Q: The target is a bacterial metallopeptidase family protein: MAEDFEEQIRAALDLVPLDLAKGLENVVVVVEDEDPGDRDIFGSFHGVPLTERSSFGPSPPATITIYQRPLEEAFADPDELRREIRITVLHELAHYFGIDESRLGELGYE

The starting minibinder is: SKVIFILNGEEVIFEREARLQIEGAIEDLSGEHKEEVRRMRFEFERRLRELPLSIEEKKEKTREFLEIIREVVEELKRQ

A model of the two together, with the target as the first chain:
């Protein structure tokens, strides 16, 4: 169900440590069927990471896109799909926070 | 393409706190009753996002919803 996909994204967002979650400023989360330029990617980040934002101007939106079709096609097992949605969401948020892969465990990314 | 969230720290925090209060309140319910309350929360949150409300208005409606949930949980415990 569409609600299940959206709820799994929300559940992944709940894993962000509170100290990091406080730093979210105008981060837009979008679901699309696929990226027309690369039909196999699961997610993307567009925008200026938090660590590179200017202190003198408004914070422009940052966009995290989660691609539903390639995720559902790659992971037929519901438990595996849930895990990969979580991995994808937290991976893209790591780009926003400017955190490398060695710190993904701090976002609840197992 | 569908925007499903616009994330700002203050909203994320209070929404997460509300979800944690609900999970605490339903901890002793059966799995089926837990899922019933979780569906209510999901629908409430979805409808709340569709309204052009300030963050303070969203907080007030969430507090009202939490009181409804407490009543629902009491009723479910009597079953």
């Amino acid at each position: 169900m569409a609600e299940d996909f959206e709820e799994q994204i929300r559940a992944a967002l709940d894993l962000v440590p509170l100290d990091l979650a406080k730093g979210l400023e105008n981060v837009v989360v979008v679901v699309e069927d696929e990226d027309p330029g690369d039909r196999d990617i699961f997610g993307s980040f567009h925008g200026v990471p938090l660590t590179e934002r200017s202190s003198f101007g408004p914070s422009p939106p940052a966009t995290i896109t989660i691609y539903q079709r390639p995720l559902e096609e790659a992971f037929a097992d519901p438990d595996e799909l849930r895990r990969e949605i979580r991995i994808t969401v937290l991976h893209e948020l790591a780009h926003y926070f400017g955190i490398d892969e060695s710190r993904l465990g701090e976002l609840g990314y197992e | 393409s569908k925007v499903i969230f616009i994330l700002n720290g203050e909203e994320v925090i209070f929404e997460r706190e509300a979800r944690l209060q609900i999970e605490g309140a339903i901890e002793d319910l059966s799995g089926e009753h837990k899922e019933e309350v979780r569906r209510m929360r999901f629908e409430f949150e979805r409808r709340l996002r569709e309204l052009p409300l300030s963050i303070e208005e969203k907080k007030e409606k969430t507090r009202e919803f939490l009181e409804i949930i407490r009543e629902v949980v009491e009723e479910l415990k009597r079953q």

A: All structures and outcomes here are computed, reflecting a model's assessment of the interface rather than any measurement.

Q: The first design makes binder replacements F5K, R19E and F42N. Strand residue F5 packs against target I9, R10, L13 and V29; helical R19 salt-bridges target D14, and helical F42 touches target E3 and E7. What happens?

A: It scores below the start, which remains the incumbent. K5 keeps only the backbone hydrogen bond to target V29, while E19 and N42 make no lasting contact. Lost packing and the lost salt bridge probably both contribute.

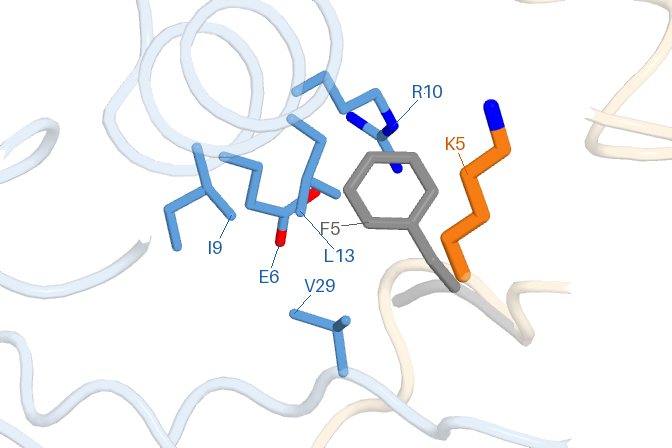
F5K beside target I9, R10, L13 and V29, with the old side chain gray, the new orange and target residues blue. In every panel, a dashed line is a polar contact in that particular model; the text goes by what most predictions agree on, which may be fewer bonds.

Q: What about G9A alone? This glycine in the first helix forms a backbone hydrogen bond with target L24.

A: It ranks better and becomes the incumbent. A9 keeps the bond and packs against target K22, while binder I13 reaches target L18. The methyl group plausibly fills a small gap and steadies the helix.

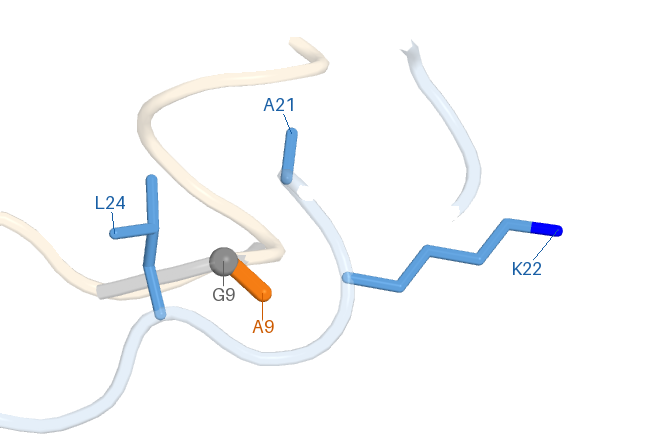
G9A with target A21, K22 and L24.

Q: Next come R19Y, R41H and E45Q. R19 pairs with target D14; in the second helix, R41 pairs with target E7 and E45 grazes target R10.

A: The design comes out far behind in the prediction, with no reliable placement on the target. Removing arginines that face acidic residues may be responsible, though no replacement is isolated.

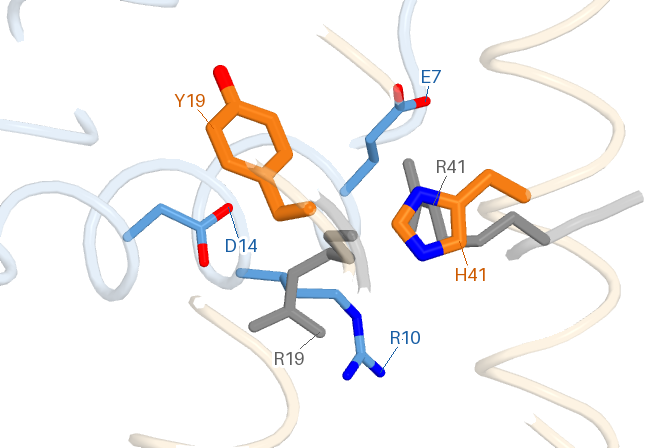
R19Y and R41H with target E7, R10 and D14.

Q: And G31P with F42M, in the second helix? G31 makes no persistent contact, and F42 now rests against target E6 and E7.

A: This pair scores above the incumbent and is carried forward. M42 touches just target E7, and P31 stays off the interface. Flexible methionine may suit this acidic edge, or proline may stiffen the binder; the contacts don't settle it.

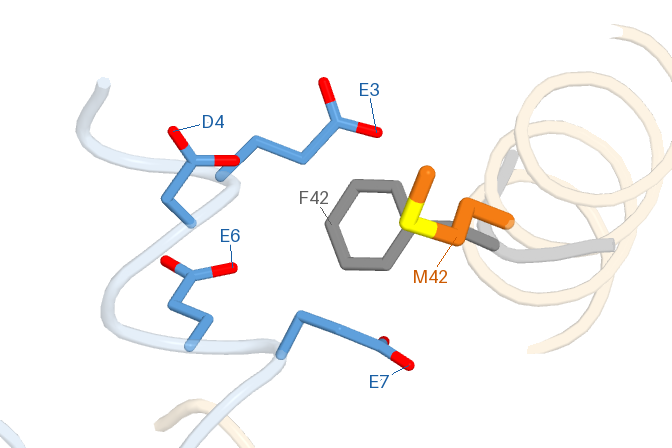
F42M with target E3, E6 and E7.

Q: How do K2I, F5Y and A9P fare? Strand residue K2 salt-bridges target E6, F5 covers target I9, L13 and V29, and A9 meets target K22 and L24.

A: They rank far worse, and the model cannot dock the binder confidently. Proline cannot donate a backbone hydrogen bond, isoleucine cannot form a salt bridge, and tyrosine brings a hydroxyl to a greasy patch. Any could matter.

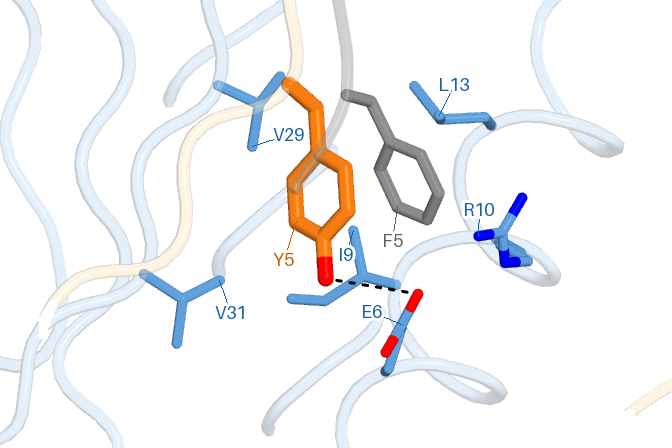
F5Y with target I9, R10, L13 and V29.

Q: What of I4E, F5W and E36L? I4 packs against target E6, I9, V29 and V31, alongside F5 on its patch. Helical E36 has no regular partner.

A: The design is less likely to bind, by the model. E4 shifts to target V28 and loses the backbone bond to V29. W5 reaches target E6, I9 and V29 but not R10 or L13; L36 makes no contact. A charge probably fits poorly in isoleucine's largely hydrophobic site.

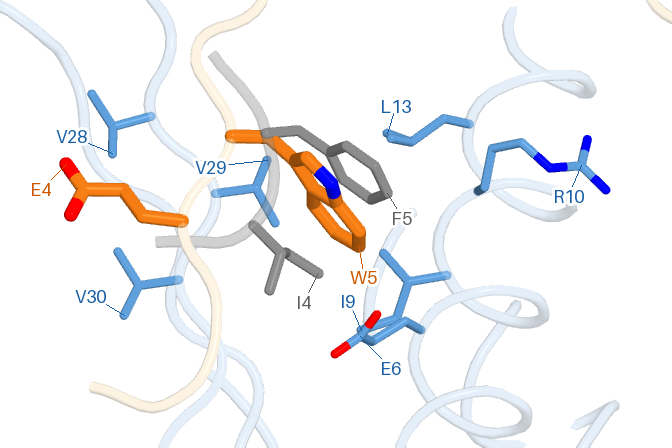
F5W and I4E with target E6, I9, V28 and V29.

Q: Now I4L, L20Q and T62I. I4 lies against target E6, I9, V29 and V31, while the other two are helical positions without stable contacts.

A: This design comes out ahead in the prediction and takes over as incumbent. L4 keeps isoleucine's contacts except the packing on target V29, and Q20 and I62 remain off the interface. The contacts don't explain the gain.

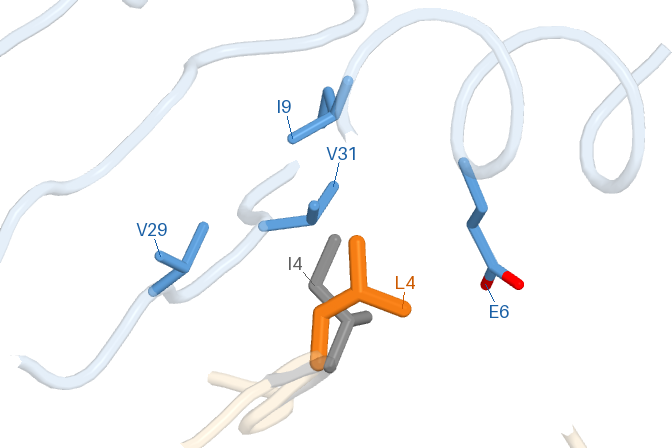
I4L with target E6, I9, V29 and V31.

Q: What about L4Y, A9K and R46Q? L4 packs against target E6, I9 and V31, A9 against target K22, and helical R46 salt-bridges target E3.

A: It scores far below the incumbent. Y4 moves to target V30, Q46 loses its partner, and binder K2 loses target E6 and V31. K9 keeps alanine's contacts. The ring may be too bulky, although the lost charge pairs could also matter.

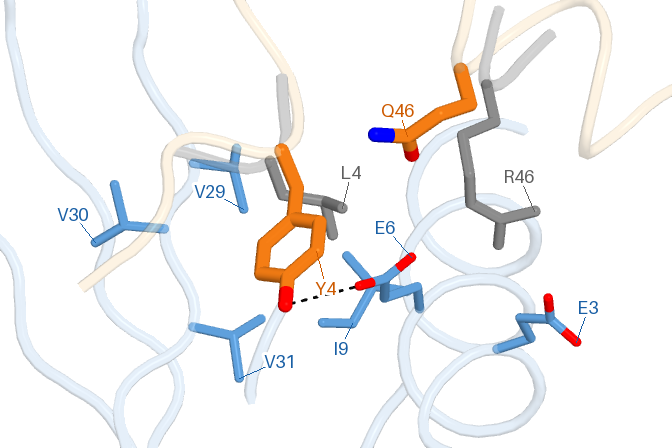
L4Y and R46Q with target E3, E6, I9, V30 and V31.

Q: F5S, I6E and L7M all lie in the strand. F5 covers its hydrophobic patch, I6 brushes target N26 to V28, and L7 packs against target L13, V27 and V29, with backbone bonds to N26 and V27.

A: The design ranks far worse, and the binder slides. S5 now bonds to target V31, E6 touches target V28 and V30, and M7 occupies roughly phenylalanine's former site. This suggests that the hydrophobic side chains set the strand's register.

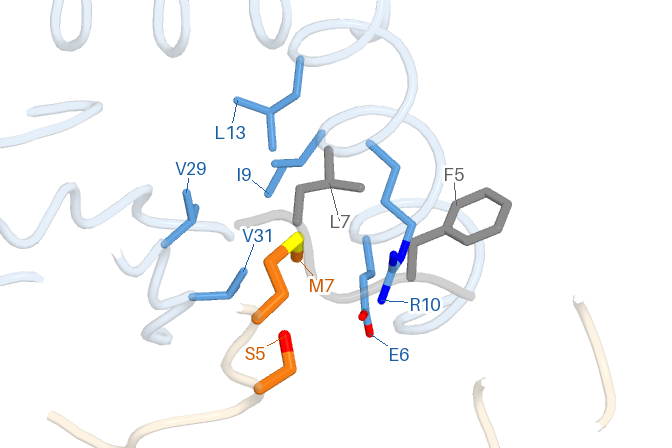
L7M and F5S with target I9, L13, V29 and V31, the old binder overlaid on the new pose.

Q: And K2Y with L7V? K2 pairs with target E6, and L7 reaches target L13, V27 and V29.

A: By the model, it is less likely to bind. Y2 hydrogen-bonds to target E6 in place of the salt bridge. V7 keeps the backbone bonds and touches target L24 and V27, but misses L13 and V29, probably because it is shorter.

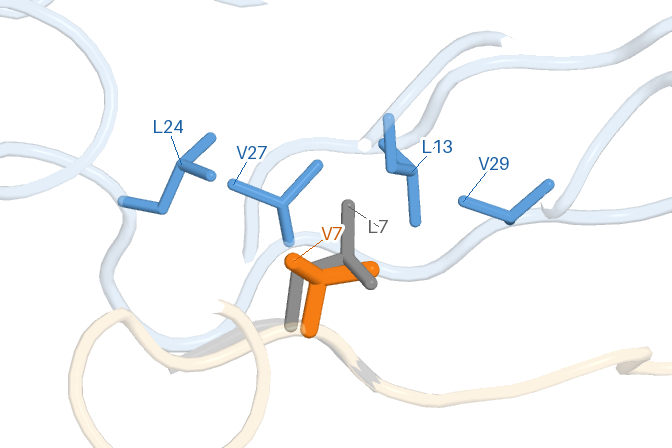
L7V with target L13, L24, V27 and V29.

Q: Next are L4I, A9G and P52N. L4 touches target E6, I9 and V31, A9 touches target K22, and loop residue P52 has no lasting contact.

A: This scores below the incumbent. I4 regains target V29, G9 loses the packing on target K22, and N52 stays uninvolved. The result fits alanine's earlier advantage, without isolating it.

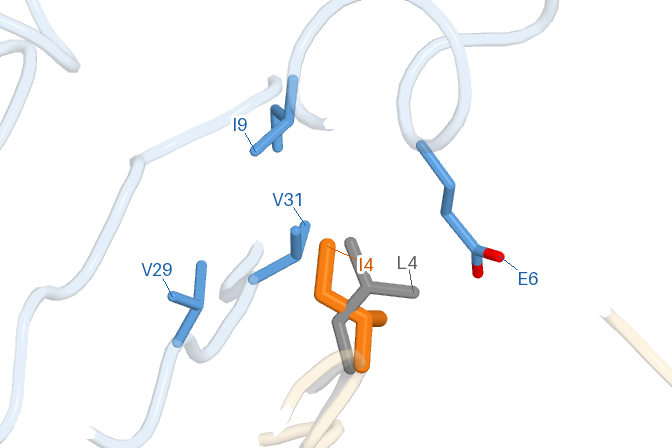
L4I with target E6, I9, V29 and V31.

Q: How about K2R, L7Y and R19M? K2 and R19 pair with target E6 and D14 respectively, and L7 sits among target L13, V27 and V29.

A: The prediction puts it far behind, with no trustworthy binding mode. R2 preserves the charge, so likelier causes are crowding by Y7 or the lost salt bridge at position 19.

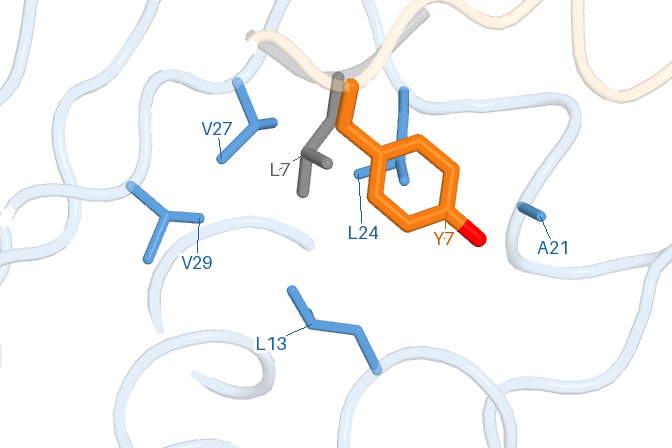
L7Y with target L13, V27 and V29.

Q: What does R19K do alone? Besides pairing with target D14, R19 packs against target R10 despite their like charges.

A: It ranks far worse. K19 still salt-bridges target D14 but leaves R10; binder F5 also loses target I9, and binder R41 loses target E7. Charge alone seems insufficient: arginine's flat guanidinium group may stack against target R10 as lysine cannot.

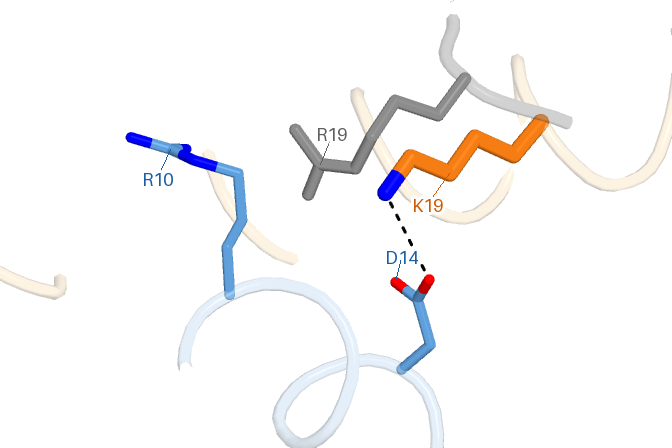
R19K with target R10 and D14.

Q: And F5W with G24E? F5 packs against target I9, R10, L13 and V29; helical G24 has no consistent partner.

A: It scores about level, so the incumbent stays. W5 keeps phenylalanine's contacts, E24 adds none, and binder L4 loses target I9. The patch apparently accepts a larger ring, which points toward I4E in the earlier tryptophan design's decline.

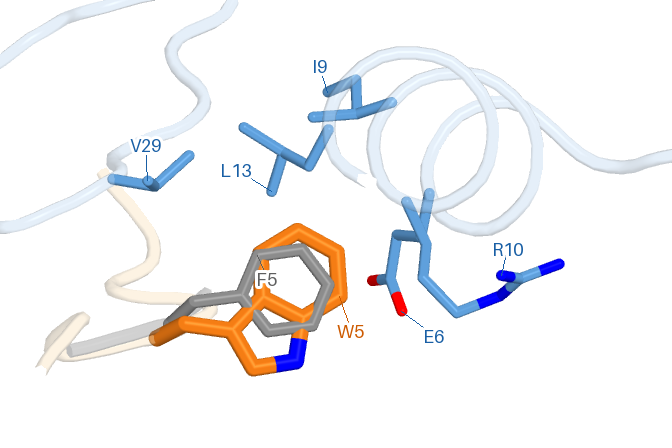
F5W with target I9, R10, L13 and V29.

Q: What about F5V with R19L? F5 spans that same patch, and R19 engages target R10 and D14.

A: This design is far less likely to bind, by the model. V5 reaches only target V29, L19 hardly meets target D14, and binder R41 and M42 both lose target E7. Valine is probably too small, and leucine offers no charge pairing.

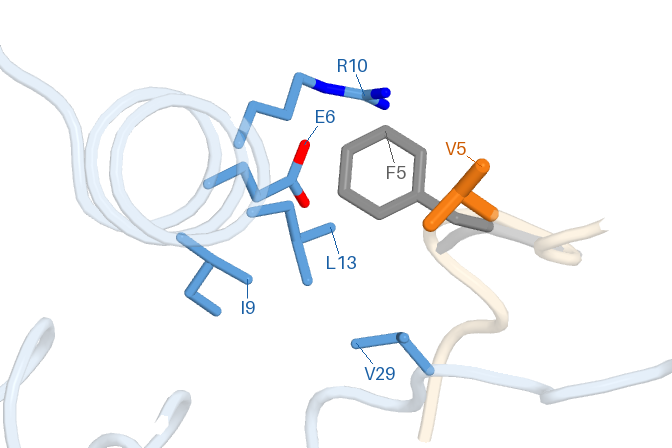
F5V with target I9, R10, L13 and V29.

Q: How does L4F fare alone? L4 packs against target E6, I9 and V31 and bonds to the backbone of V29.

A: It comes out behind in the prediction. F4 trades these contacts for target V30, and binder K2 loses its salt bridge to target E6. Tyrosine moved similarly, suggesting that rings fit this site poorly.

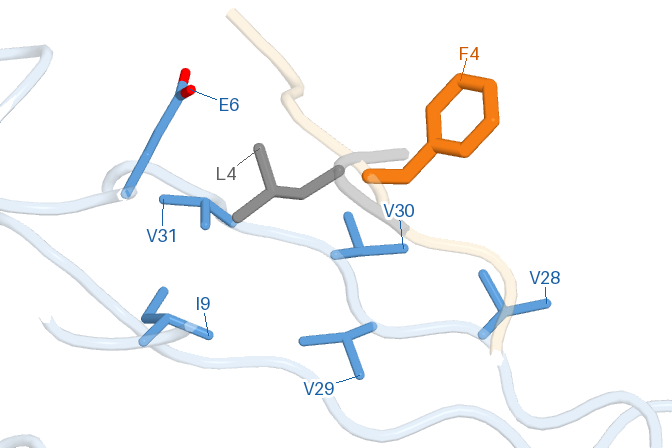
L4F with target E6, I9, V30 and V31.

Q: And V3E? This strand valine packs against target V28.

A: It scores far below the incumbent. The binder shifts: E3 touches target V30, and binder K2 abandons target E6 and V31 for a backbone bond to D33. Valine's strand preference and nonpolar surface probably help hold the register.

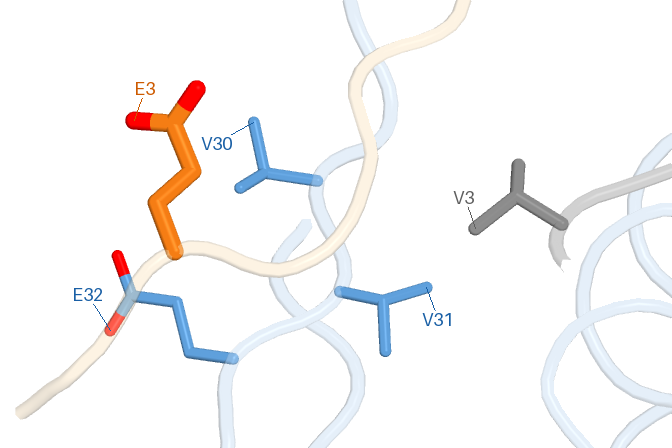
V3E with target V30, V31 and E32, the old binder overlaid on the new pose.

Q: What of V3D with R16A? V3 rests on target V28. Helical R16 hydrogen-bonds to the backbone of target L13, D14 and V16, and packs against D14 and L18.

A: The design ranks far worse and has no dependable docked position. Alanine cannot make arginine's side-chain hydrogen bonds, but glutamate at position 3 was damaging alone, so aspartate could also be responsible.

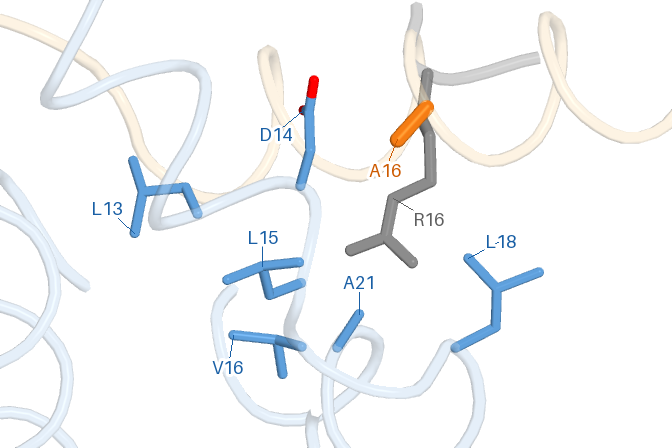
R16A with target L13, D14, V16 and L18.

Q: Which design is best overall?

A: The incumbent carrying I4L, G9A, L20Q, G31P, F42M and T62I. It ranks far better than the start, with a confidently predicted interface: SKVLFILNAEEVIFEREARQQIEGAIEDLSPEHKEEVRRMRMEFERRLRELPLSIEEKKEKIREFLEIIREVVEELKRQ

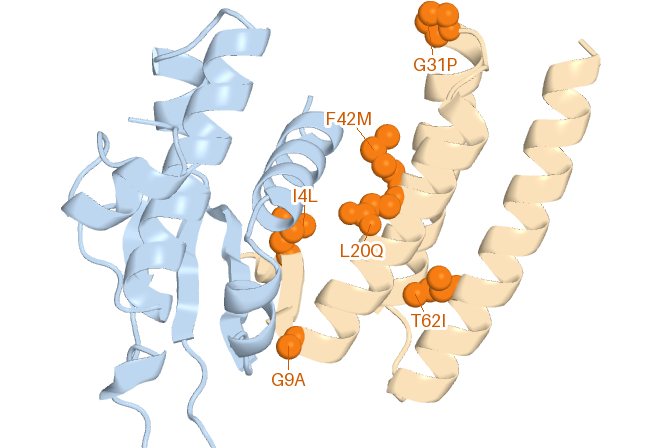
The final complex, with the target pale blue, the binder pale orange and changed side chains as orange spheres.

Q: What does this target want from a binder?

A: The predictions favor a strand paired with target N26 to V31 and held by hydrophobic side chains: valine at binder position 3, leucine or isoleucine at 4, phenylalanine or tryptophan at 5, and leucine at 7. At 9, they prefer alanine to glycine.

They also favor arginine at binder position 19, against target R10 and D14, where even lysine falls far short. Binder K2, R16, R41 and R46 supply further polar contacts worth keeping, though none is tested alone.

The predictions argue against acidic residues at binder positions 3 and 4, rings at 4 and, less certainly, small side chains at 5 or 7.